# Substitutions in a nanobody against a bacterial DUF4242 domain-containing protein

Target sequence: MPKYVIEREIPGAGKLSIEELRGISQKSCSVLSEMGSQIQWIQSYVTGDKVYCVYIAPSEEMVREHAKQGGFPANRVSEVTTVIDPTTAE

Starting nanobody, numbered sequentially along the chain: EVQLVESGGGVVQPGRSLRLSCAASGFTFSSYSMHWVRQAPGKGLEWIGNIFSDGDTEYNPSLKSLVTISRDDSTNTLYLQMNSLRAEDTAIYYCARSPYFVPTEDGLLGYFDSWGKGTLVTVSS

A model of the two together, with the target as the first chain:
């Protein structure tokens, strides 16, 4: 199943409180529940003005539909071709 | 349960200043970003700016020199100071609780959480 990295431009994302991040997370989970088990949220990295999200889904279109239903920006959606880590050097 | 009530609107002459207030209840005000948004007659929504929970602000670049957003966490109150008002500033002004708004050609993109009913500001001689 393909993996995607989604870049979301959200000015001031790094200043969001834990309460605000909880609410965003709950909204994402609610949309995923309605869309079914073929799309899975893996994790997200919140930085100063950008959030990088990692999803598993059958297509880019499904990732963008989740974003549309949740009101999330999806400025760039990239399909992951390969994952590397320190063990790749071995 | 979440309530946002705007006040301070009215008729004001061009060139004058006006301060709007937004009374918040039903949530931990100090933990949330707050926004001001306006809608002129016959127009779409225009984002004015926001204030984060830490007090930092961001403004619509076209309005930055004319407005100041502040918050008083001890009274759960959000403020909008508008200076040098013009006829084009006539609009309904709303406060909103949202983690973010991103302006697009089709309006505001965001997690639209809660909105007030708005307060009308009319700038006319």
């Amino acid at each position: 199943m393909p993996k995607y990295v989604i870049e979301r431009e959200i000015p001031g994302a790094g200043k969001l409180s834990i309460e605000e991040l909880r609410g965003i997370s709950q909204k994402s989970c609610s949309v995923l529940s309605e869309m079914g088990s073929q799309i899975q949220w893996i994790q997200s990295y919140v930085t100063g003005d950008k959030v990088y999200c990692v999803y598993i889904a059958p297509s880019e279109e499904m990732v963008r539909e989740h974003a549309k239903q949740g009101g999330f920006p999806a400025n760039r959606v990239s399909e992951v071709t390969t994952v590397i880590d320190p063990t790749t050097a071995e | 349960e979440v309530q946002l009530v705007e006040s301070g609107g009215g008729v004001v002459q061009p060139g004058r200043s006006l301060r709007l207030s937004c009374a918040a209840s039903g949530f931990t005000f100090s933990s949330y970003s707050m926004h001001w948004v306006r809608q002129a007659p016959g127009k779409g929504l225009e984002w004015i700016g926001n204030i984060f929970s830490d007090g930092d602000t961001e403004y619509n670049p076209s309005l930055k020199s004319l407005v100041t957003i502040s918050r008083d966490d001890s009274t759960n109150t959000l403020y909008l100071q508008m200076n040098s008002l013009r006829a084009e500033d006539t609009a309904i002004y709303y406060c909103a609780r949202s983690p973010y708004f991103v302006p697009t050609e089709d309006g505001l993109l965001g997690y639209f959480d809660s909105w007030g009913k708005g307060t009308l500001v009319t700038v006319s001689s």

Every structure and every effect on binding described here comes from computation, not experiment.

## Trial 1. Position 100

The nanobody receives phenylalanine in place of Tyr100, a CDR3 residue that lies against the target's Ile10, Ile24 and Pro73 and hydrogen-bonds to its Gly71 backbone. Predicted binding is essentially unchanged, so the starting design remains the reference, the design on which trials build until one ranks better. Phenylalanine loses the hydrogen bond but adds packing against Gly71 and Phe72, which may compensate.

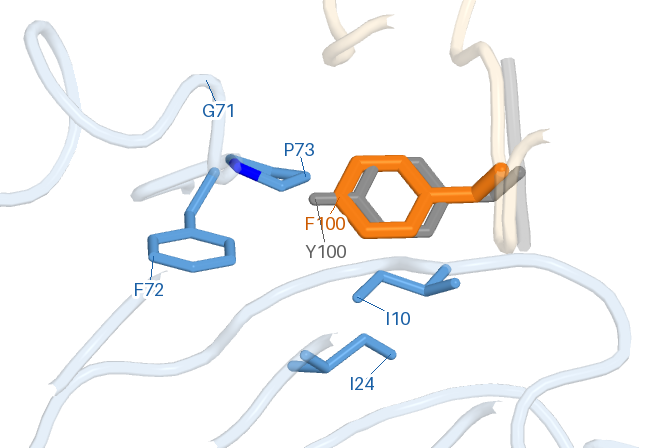
Phenylalanine (orange) in place of Tyr100 (gray), with target Ile10, Ile24, Gly71, Phe72 and Pro73 (blue). In every panel, a dashed line is a polar contact in that particular model; some don't hold up in repeat predictions, and the text doesn't count them.

## Trial 2. Position 32

Histidine stands in place of Tyr32, which rests on target Glu19 and Glu20 from CDR1. The variant ranks about level with the reference and is not kept. Histidine meets the same helical glutamates, suggesting that either ring can cover them.

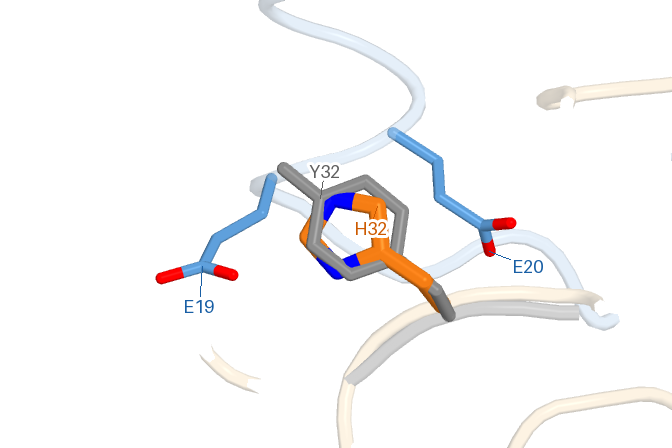
Histidine in place of Tyr32, beside target Glu19 and Glu20.

## Trial 3. Positions 58 and 100

This trial combines aspartate in place of Glu58 with proline in place of Tyr100. Glu58, in CDR2, touches target Pro11 and lies near target Asp49, while Tyr100 covers the nonpolar patch around target Ile10. The pair ranks far worse, and no reliable binding arrangement emerges. Proline removes the ring and constrains the loop, a plausible cause, but neither substitution is tested alone.

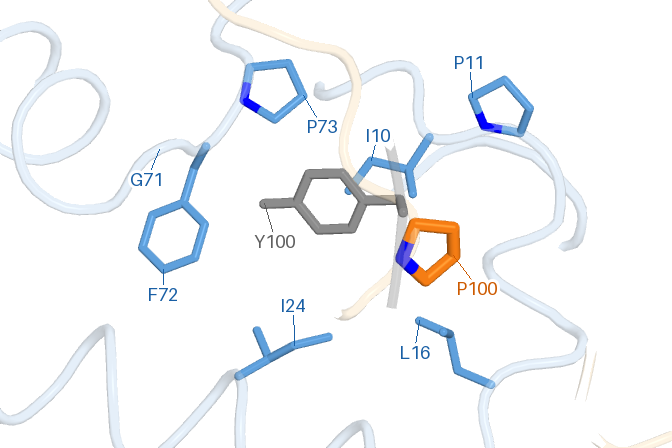
Proline in place of Tyr100, with target Ile10, Ile24, Gly71 and Pro73.

## Trial 4. Position 99

Arginine is tried in place of Pro99, a CDR3 residue seated against Ile24 of a target helix. Predicted affinity is far lower. The nanobody cannot be placed with confidence, perhaps because a long, charged side chain fits poorly where a compact ring meets a hydrophobic surface.

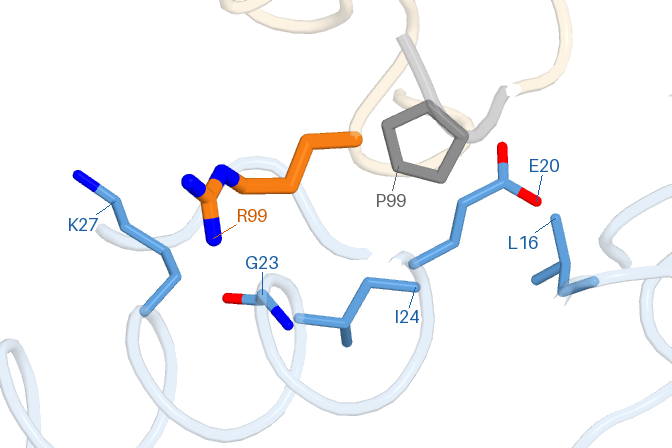
Arginine in place of Pro99, overlaid on the reference pose near target Leu16, Glu20 and Ile24.

## Trial 5. Position 109

The substitution is isoleucine in place of Leu109, which contacts target Gly71 and Pro73 from CDR3. Predicted binding hardly moves, and leucine stays. Isoleucine keeps Pro73 and trades Gly71 for Phe72, apparently an even exchange along this target loop.

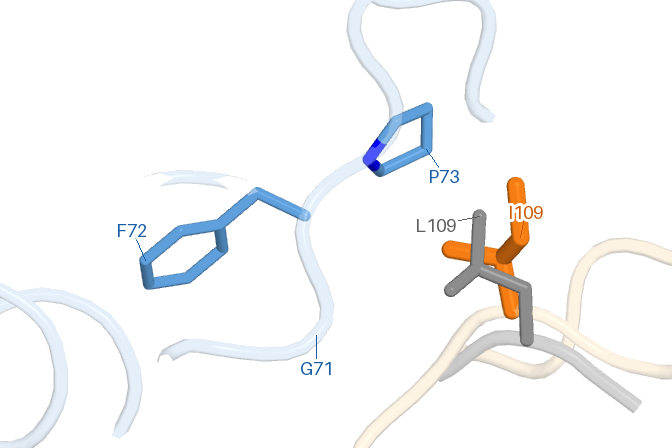
Isoleucine in place of Leu109, beside target Gly71, Phe72 and Pro73.

## Trial 6. Positions 56 and 99

Glutamate in place of Asp56 accompanies arginine in place of Pro99. Asp56, in CDR2, forms a salt bridge with target Lys15, and Pro99 meets target Ile24. The combination is predicted to weaken binding greatly. Its geometry is uncertain, and since Arg99 alone is already very costly, little can be learned about Glu56.

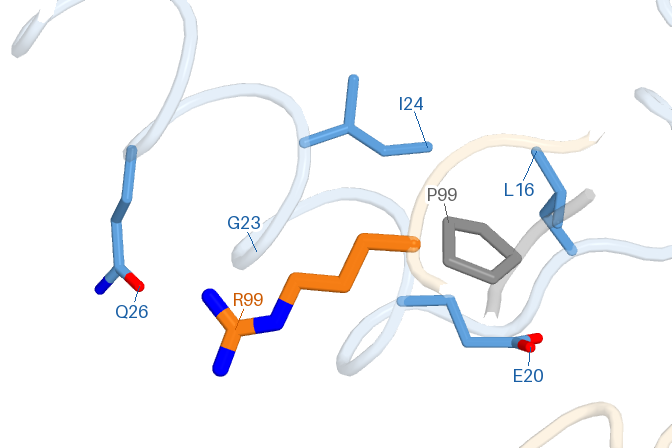
Arginine in place of Pro99, with target Leu16, Glu20, Ile24 and Gln26.

## Trial 7. Positions 52 and 110

The variant carries serine in place of Phe52 and leucine in place of Gly110. Phe52, in CDR2, lies over target Gly12 and Lys15, while Gly110, in CDR3, grazes target Gly71. It ranks far worse, with no dependable model of the complex. Either the missing ring or the added bulk at position 110 could be responsible.

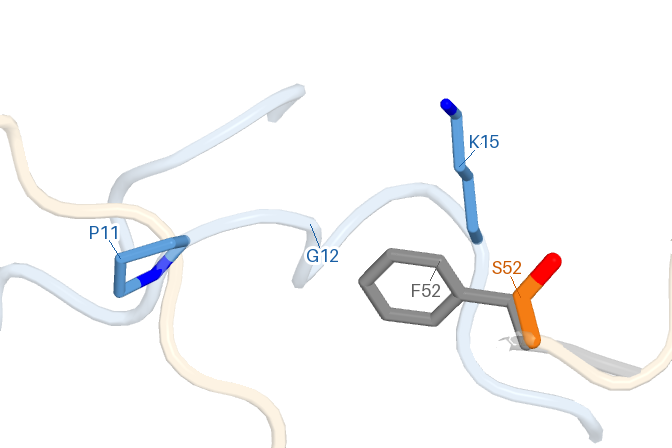
Serine in place of Phe52, overlaid on the reference pose near target Pro11, Gly12 and Lys15.

## Trial 8. Position 58

Glutamine goes in place of Glu58, which touches target Pro11 and holds a negative charge near target Asp49. Predicted binding is improved, and this variant becomes the reference. The neutral amide preserves the Pro11 contact without the like-charge pairing. Reduced repulsion is a plausible but perhaps partial reason, since the pairing also disappears in trial 2 without benefit.

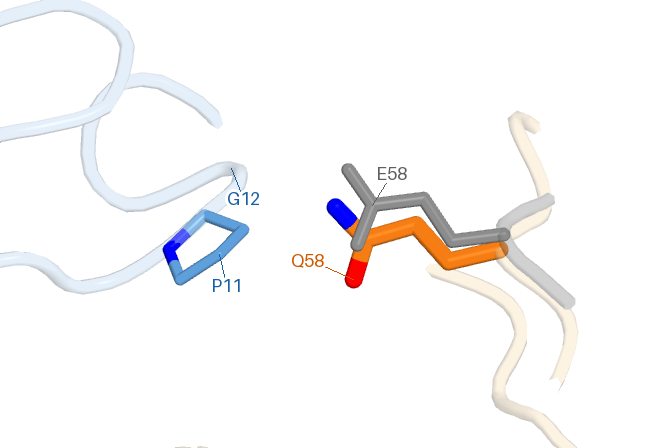
Glutamine in place of Glu58, beside target Pro11 and Gly12.

## Trial 9. Position 31

CDR1 receives histidine in place of Ser31, which touches target Glu19 and hydrogen-bonds through its backbone to target Ser17. Predicted affinity is about the same, so serine is retained. Histidine keeps both contacts and adds a hydrogen bond to Glu19, which may merely replace bonds to water.

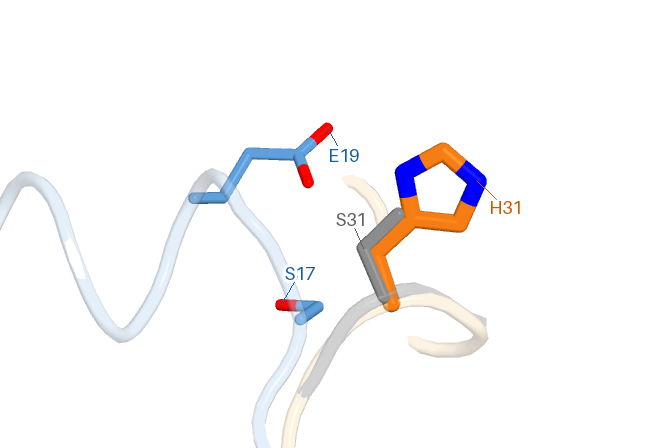
Histidine in place of Ser31, with target Ser17 and Glu19.

## Trial 10. Position 102

Isoleucine is introduced in place of Val102, a CDR3 residue that only brushes target Glu9, Pro11 and Pro73. The design ranks better and is adopted as the reference. With one more carbon, isoleucine settles against target Ile10 and Pro73, probably extending the hydrophobic contact that Tyr100 makes there.

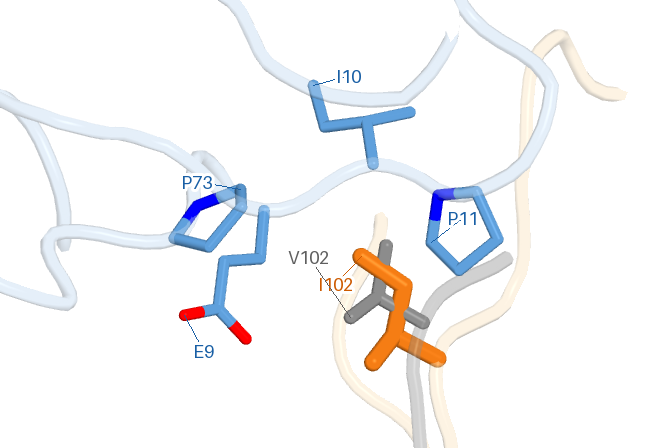
Isoleucine in place of Val102, with target Glu9, Ile10, Pro11 and Pro73.

## Trial 11. Positions 52 and 109

Tyrosine in place of Phe52 is paired with asparagine in place of Leu109. On the target, Phe52 covers Gly12 and Lys15, and Leu109 covers Gly71 and Pro73. Predicted binding is sharply reduced. Tyrosine keeps the ring's contacts and hydrogen-bonds to the target's Pro11 backbone, but asparagine scarcely reaches Gly71. Elsewhere, Gln58 leaves target Pro11 and Pro99 leaves target Leu16, while Tyr100 gains target Ile24. Lost packing may outweigh the gains, though the two substitutions cannot be separated.

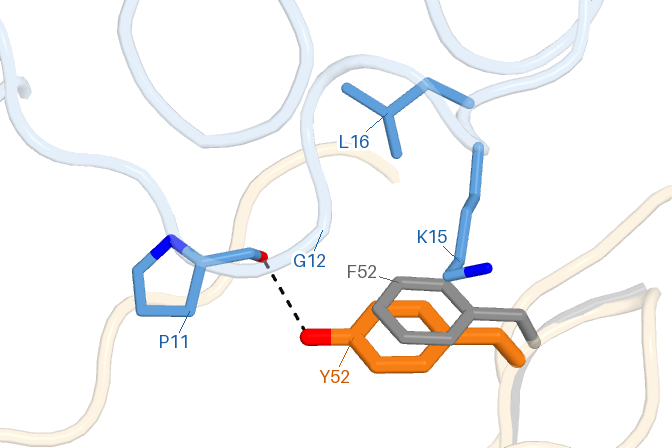
Tyrosine in place of Phe52, with target Pro11, Gly12, Lys15 and Leu16.

## Trial 12. Positions 101 and 111

CDR3 takes methionine in place of Phe101 and phenylalanine in place of Tyr111. In the reference, Phe101 has no persistent target contact, and Tyr111 skims target Gly23, Ile24, Gly70 and Gly71. Predicted affinity is higher, and both substitutions enter the reference. Met101 still lacks a steady partner, whereas Phe111 nestles against target Ile24, Lys27 and Phe72. Losing the hydroxyl may let the ring sit closer, but an indirect contribution from methionine remains possible.

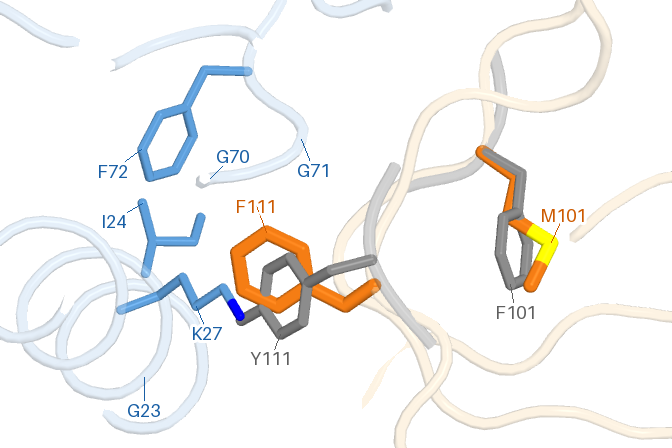
Phenylalanine in place of Tyr111 and methionine in place of Phe101, with target Ile24, Lys27 and Phe72.

## Trial 13. Positions 54 and 102

Asparagine in place of Asp54 comes with valine in place of Ile102. Asp54, in CDR2, forms a salt bridge with target Lys15, and Ile102 contacts target Ile10 and Pro73. The ranking is little changed, and the reference stands. Asparagine only grazes Lys15, and valine only grazes target Glu9 and Pro11. The contacts do not explain why these losses are tolerated.

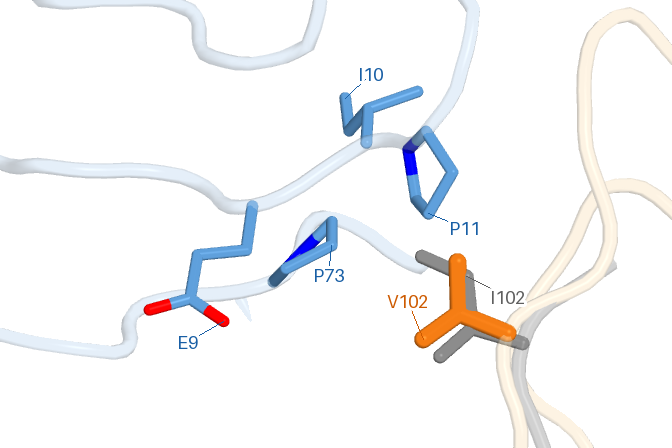
Valine in place of Ile102, with target Glu9, Ile10, Pro11 and Pro73.

## Trial 14. Positions 32 and 52

This trial puts glutamate in place of Tyr32, which rests on target Glu19 and Glu20, and histidine in place of Phe52, which rests on target Gly12 and Lys15. Predicted affinity is much lower, and the bound position is unresolved. Repulsion among the glutamates and a more polar ring at position 52 are both possible causes.

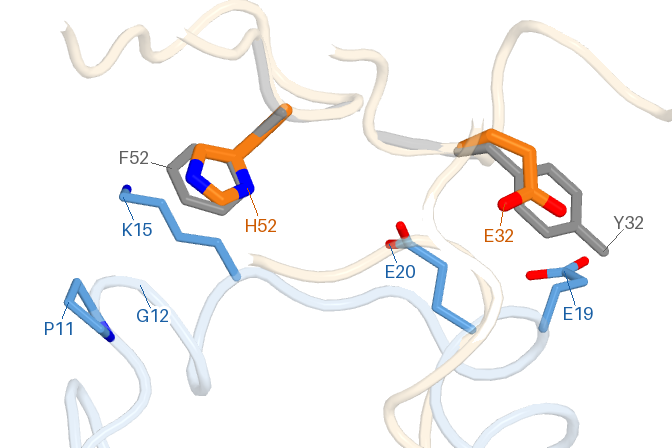
Histidine in place of Phe52 and glutamate in place of Tyr32, overlaid on the reference pose near target Gly12, Lys15, Glu19 and Glu20.

## Trial 15. Positions 31 and 100

Histidine appears in place of both Ser31 and Tyr100. Ser31 meets target Ser17 and Glu19, while Tyr100 meets target Ile10, Pro73 and the Gly71 backbone. The variant ranks worse. His31 again adds a hydrogen bond to Glu19. His100 keeps Ile10 and the Gly71 hydrogen bond but exchanges Pro73 for target Phe72, which Leu109 now also touches. Because His31 alone is neutral in trial 9, the smaller, more polar ring at position 100 is the likelier cause.

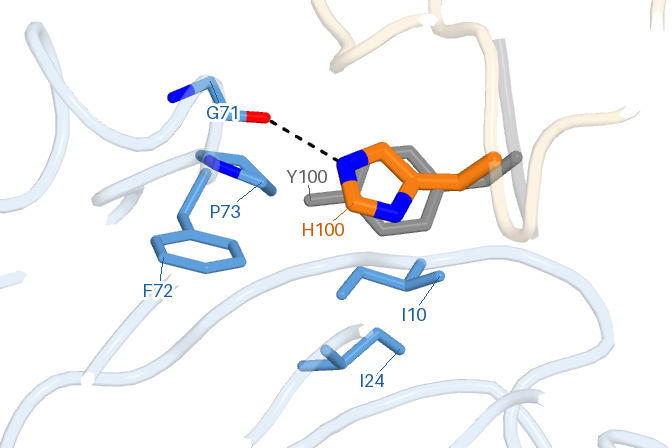
Histidine in place of Tyr100, with target Ile10, Gly71, Phe72 and Pro73.

## Trial 16. Position 52

The single substitution is glutamate in place of Phe52, the ring over target Gly12 and Lys15. It is predicted to weaken binding severely. No trustworthy complex results, suggesting that possible attraction to Lys15 cannot replace a flat nonpolar face.

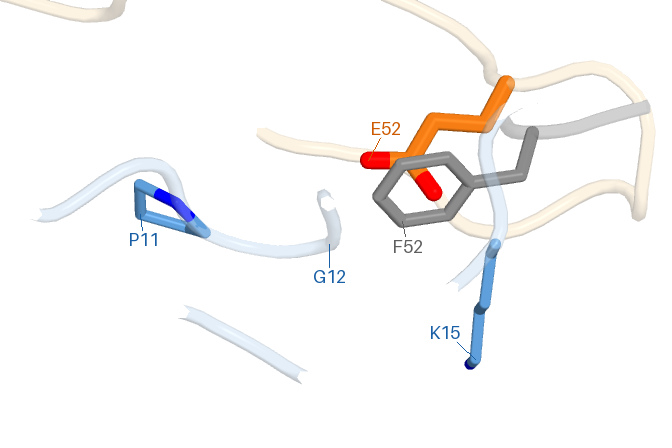
Glutamate in place of Phe52, with target Pro11, Gly12 and Lys15.

## Trial 17. Position 99

Arginine in place of Pro99 is tested on the current reference, where proline touches target Leu16 and Ile24. The result ranks far worse. Arginine lies along target Glu20, Gly23 and Ile24 and hydrogen-bonds to the Glu20 backbone, but misses Leu16. Tyr100 gains target Ile24, while Phe111 loses target Phe72. The new contacts presumably cannot make up for proline's compact fit or its shaping of CDR3.

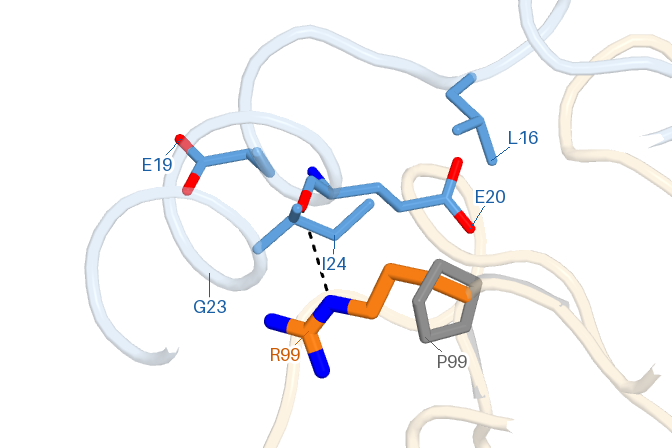
Arginine in place of Pro99, with target Leu16, Glu20, Gly23 and Ile24.

## Trial 18. Position 52

Proline is tried in place of Phe52, the partner of target Gly12 and Lys15. Predicted binding is reduced, and phenylalanine stays. Proline makes no lasting target contact, and the nanobody's Asp54 and Asp56 both lose their salt bridges to Lys15. The phenyl ring may help position that lysine, or proline may distort CDR2.

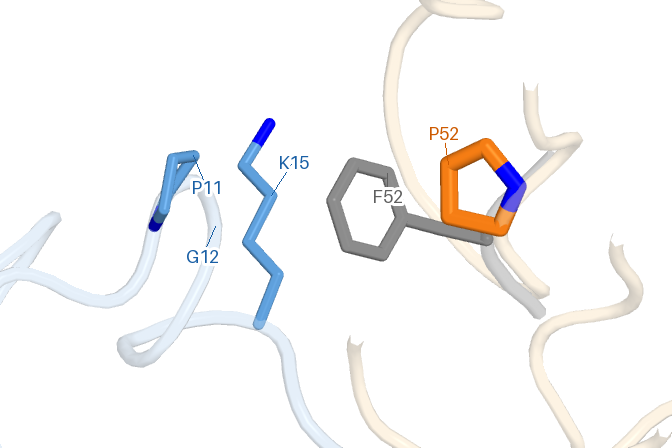
Proline in place of Phe52, with target Pro11, Gly12 and Lys15.

## What the target asks of a binder

The best design comes from trial 12. It carries Gln58, Met101, Ile102 and Phe111, ranks far better than the starting nanobody, and has a confidently predicted interface.

Final sequence: EVQLVESGGGVVQPGRSLRLSCAASGFTFSSYSMHWVRQAPGKGLEWIGNIFSDGDTQYNPSLKSLVTISRDDSTNTLYLQMNSLRAEDTAIYYCARSPYMIPTEDGLLGFFDSWGKGTLVTVSS

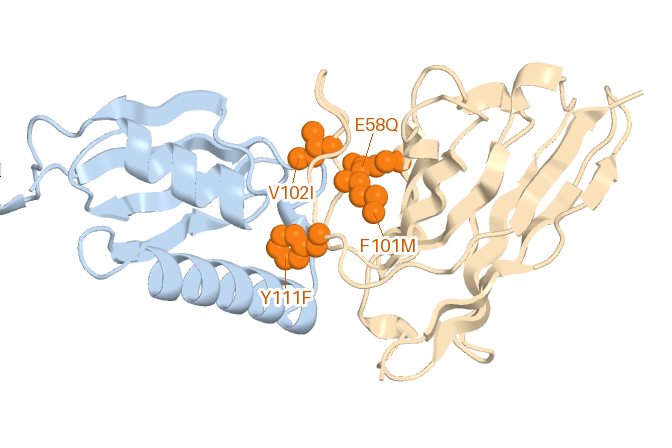
The final complex, with the target pale blue, the nanobody pale orange and the substituted side chains as orange spheres.

The predictions favor a largely nonpolar CDR3 over the target's Ile10, Leu16, Ile24, Phe72 and Pro73. That means proline at nanobody position 99, tyrosine or phenylalanine at 100, and leucine or isoleucine at 109. Phenylalanine at 111 is favored together with methionine at 101. Isoleucine at 102 helps as a single substitution, although its advantage is not evident when valine returns alongside Asn54.

In CDR2, they favor phenylalanine at 52 against target Gly12 and Lys15, and neutral glutamine at 58. Aspartates at 54 and 56 pair with Lys15, though neither is shown to be essential. In CDR1, serine or histidine serves at 31 and tyrosine or histidine at 32, while the unvaried Ser33 hydrogen-bonds to target Glu20.

The clearest choices to avoid are arginine at 99 and glutamate or proline at 52. Proline or histidine at 100, asparagine at 109, leucine at 110, glutamate at 32 and the other replacements at 52 are suspect, but appear only in pairs. On this target, the predictions generally favor close nonpolar packing over additional hydrogen bonds.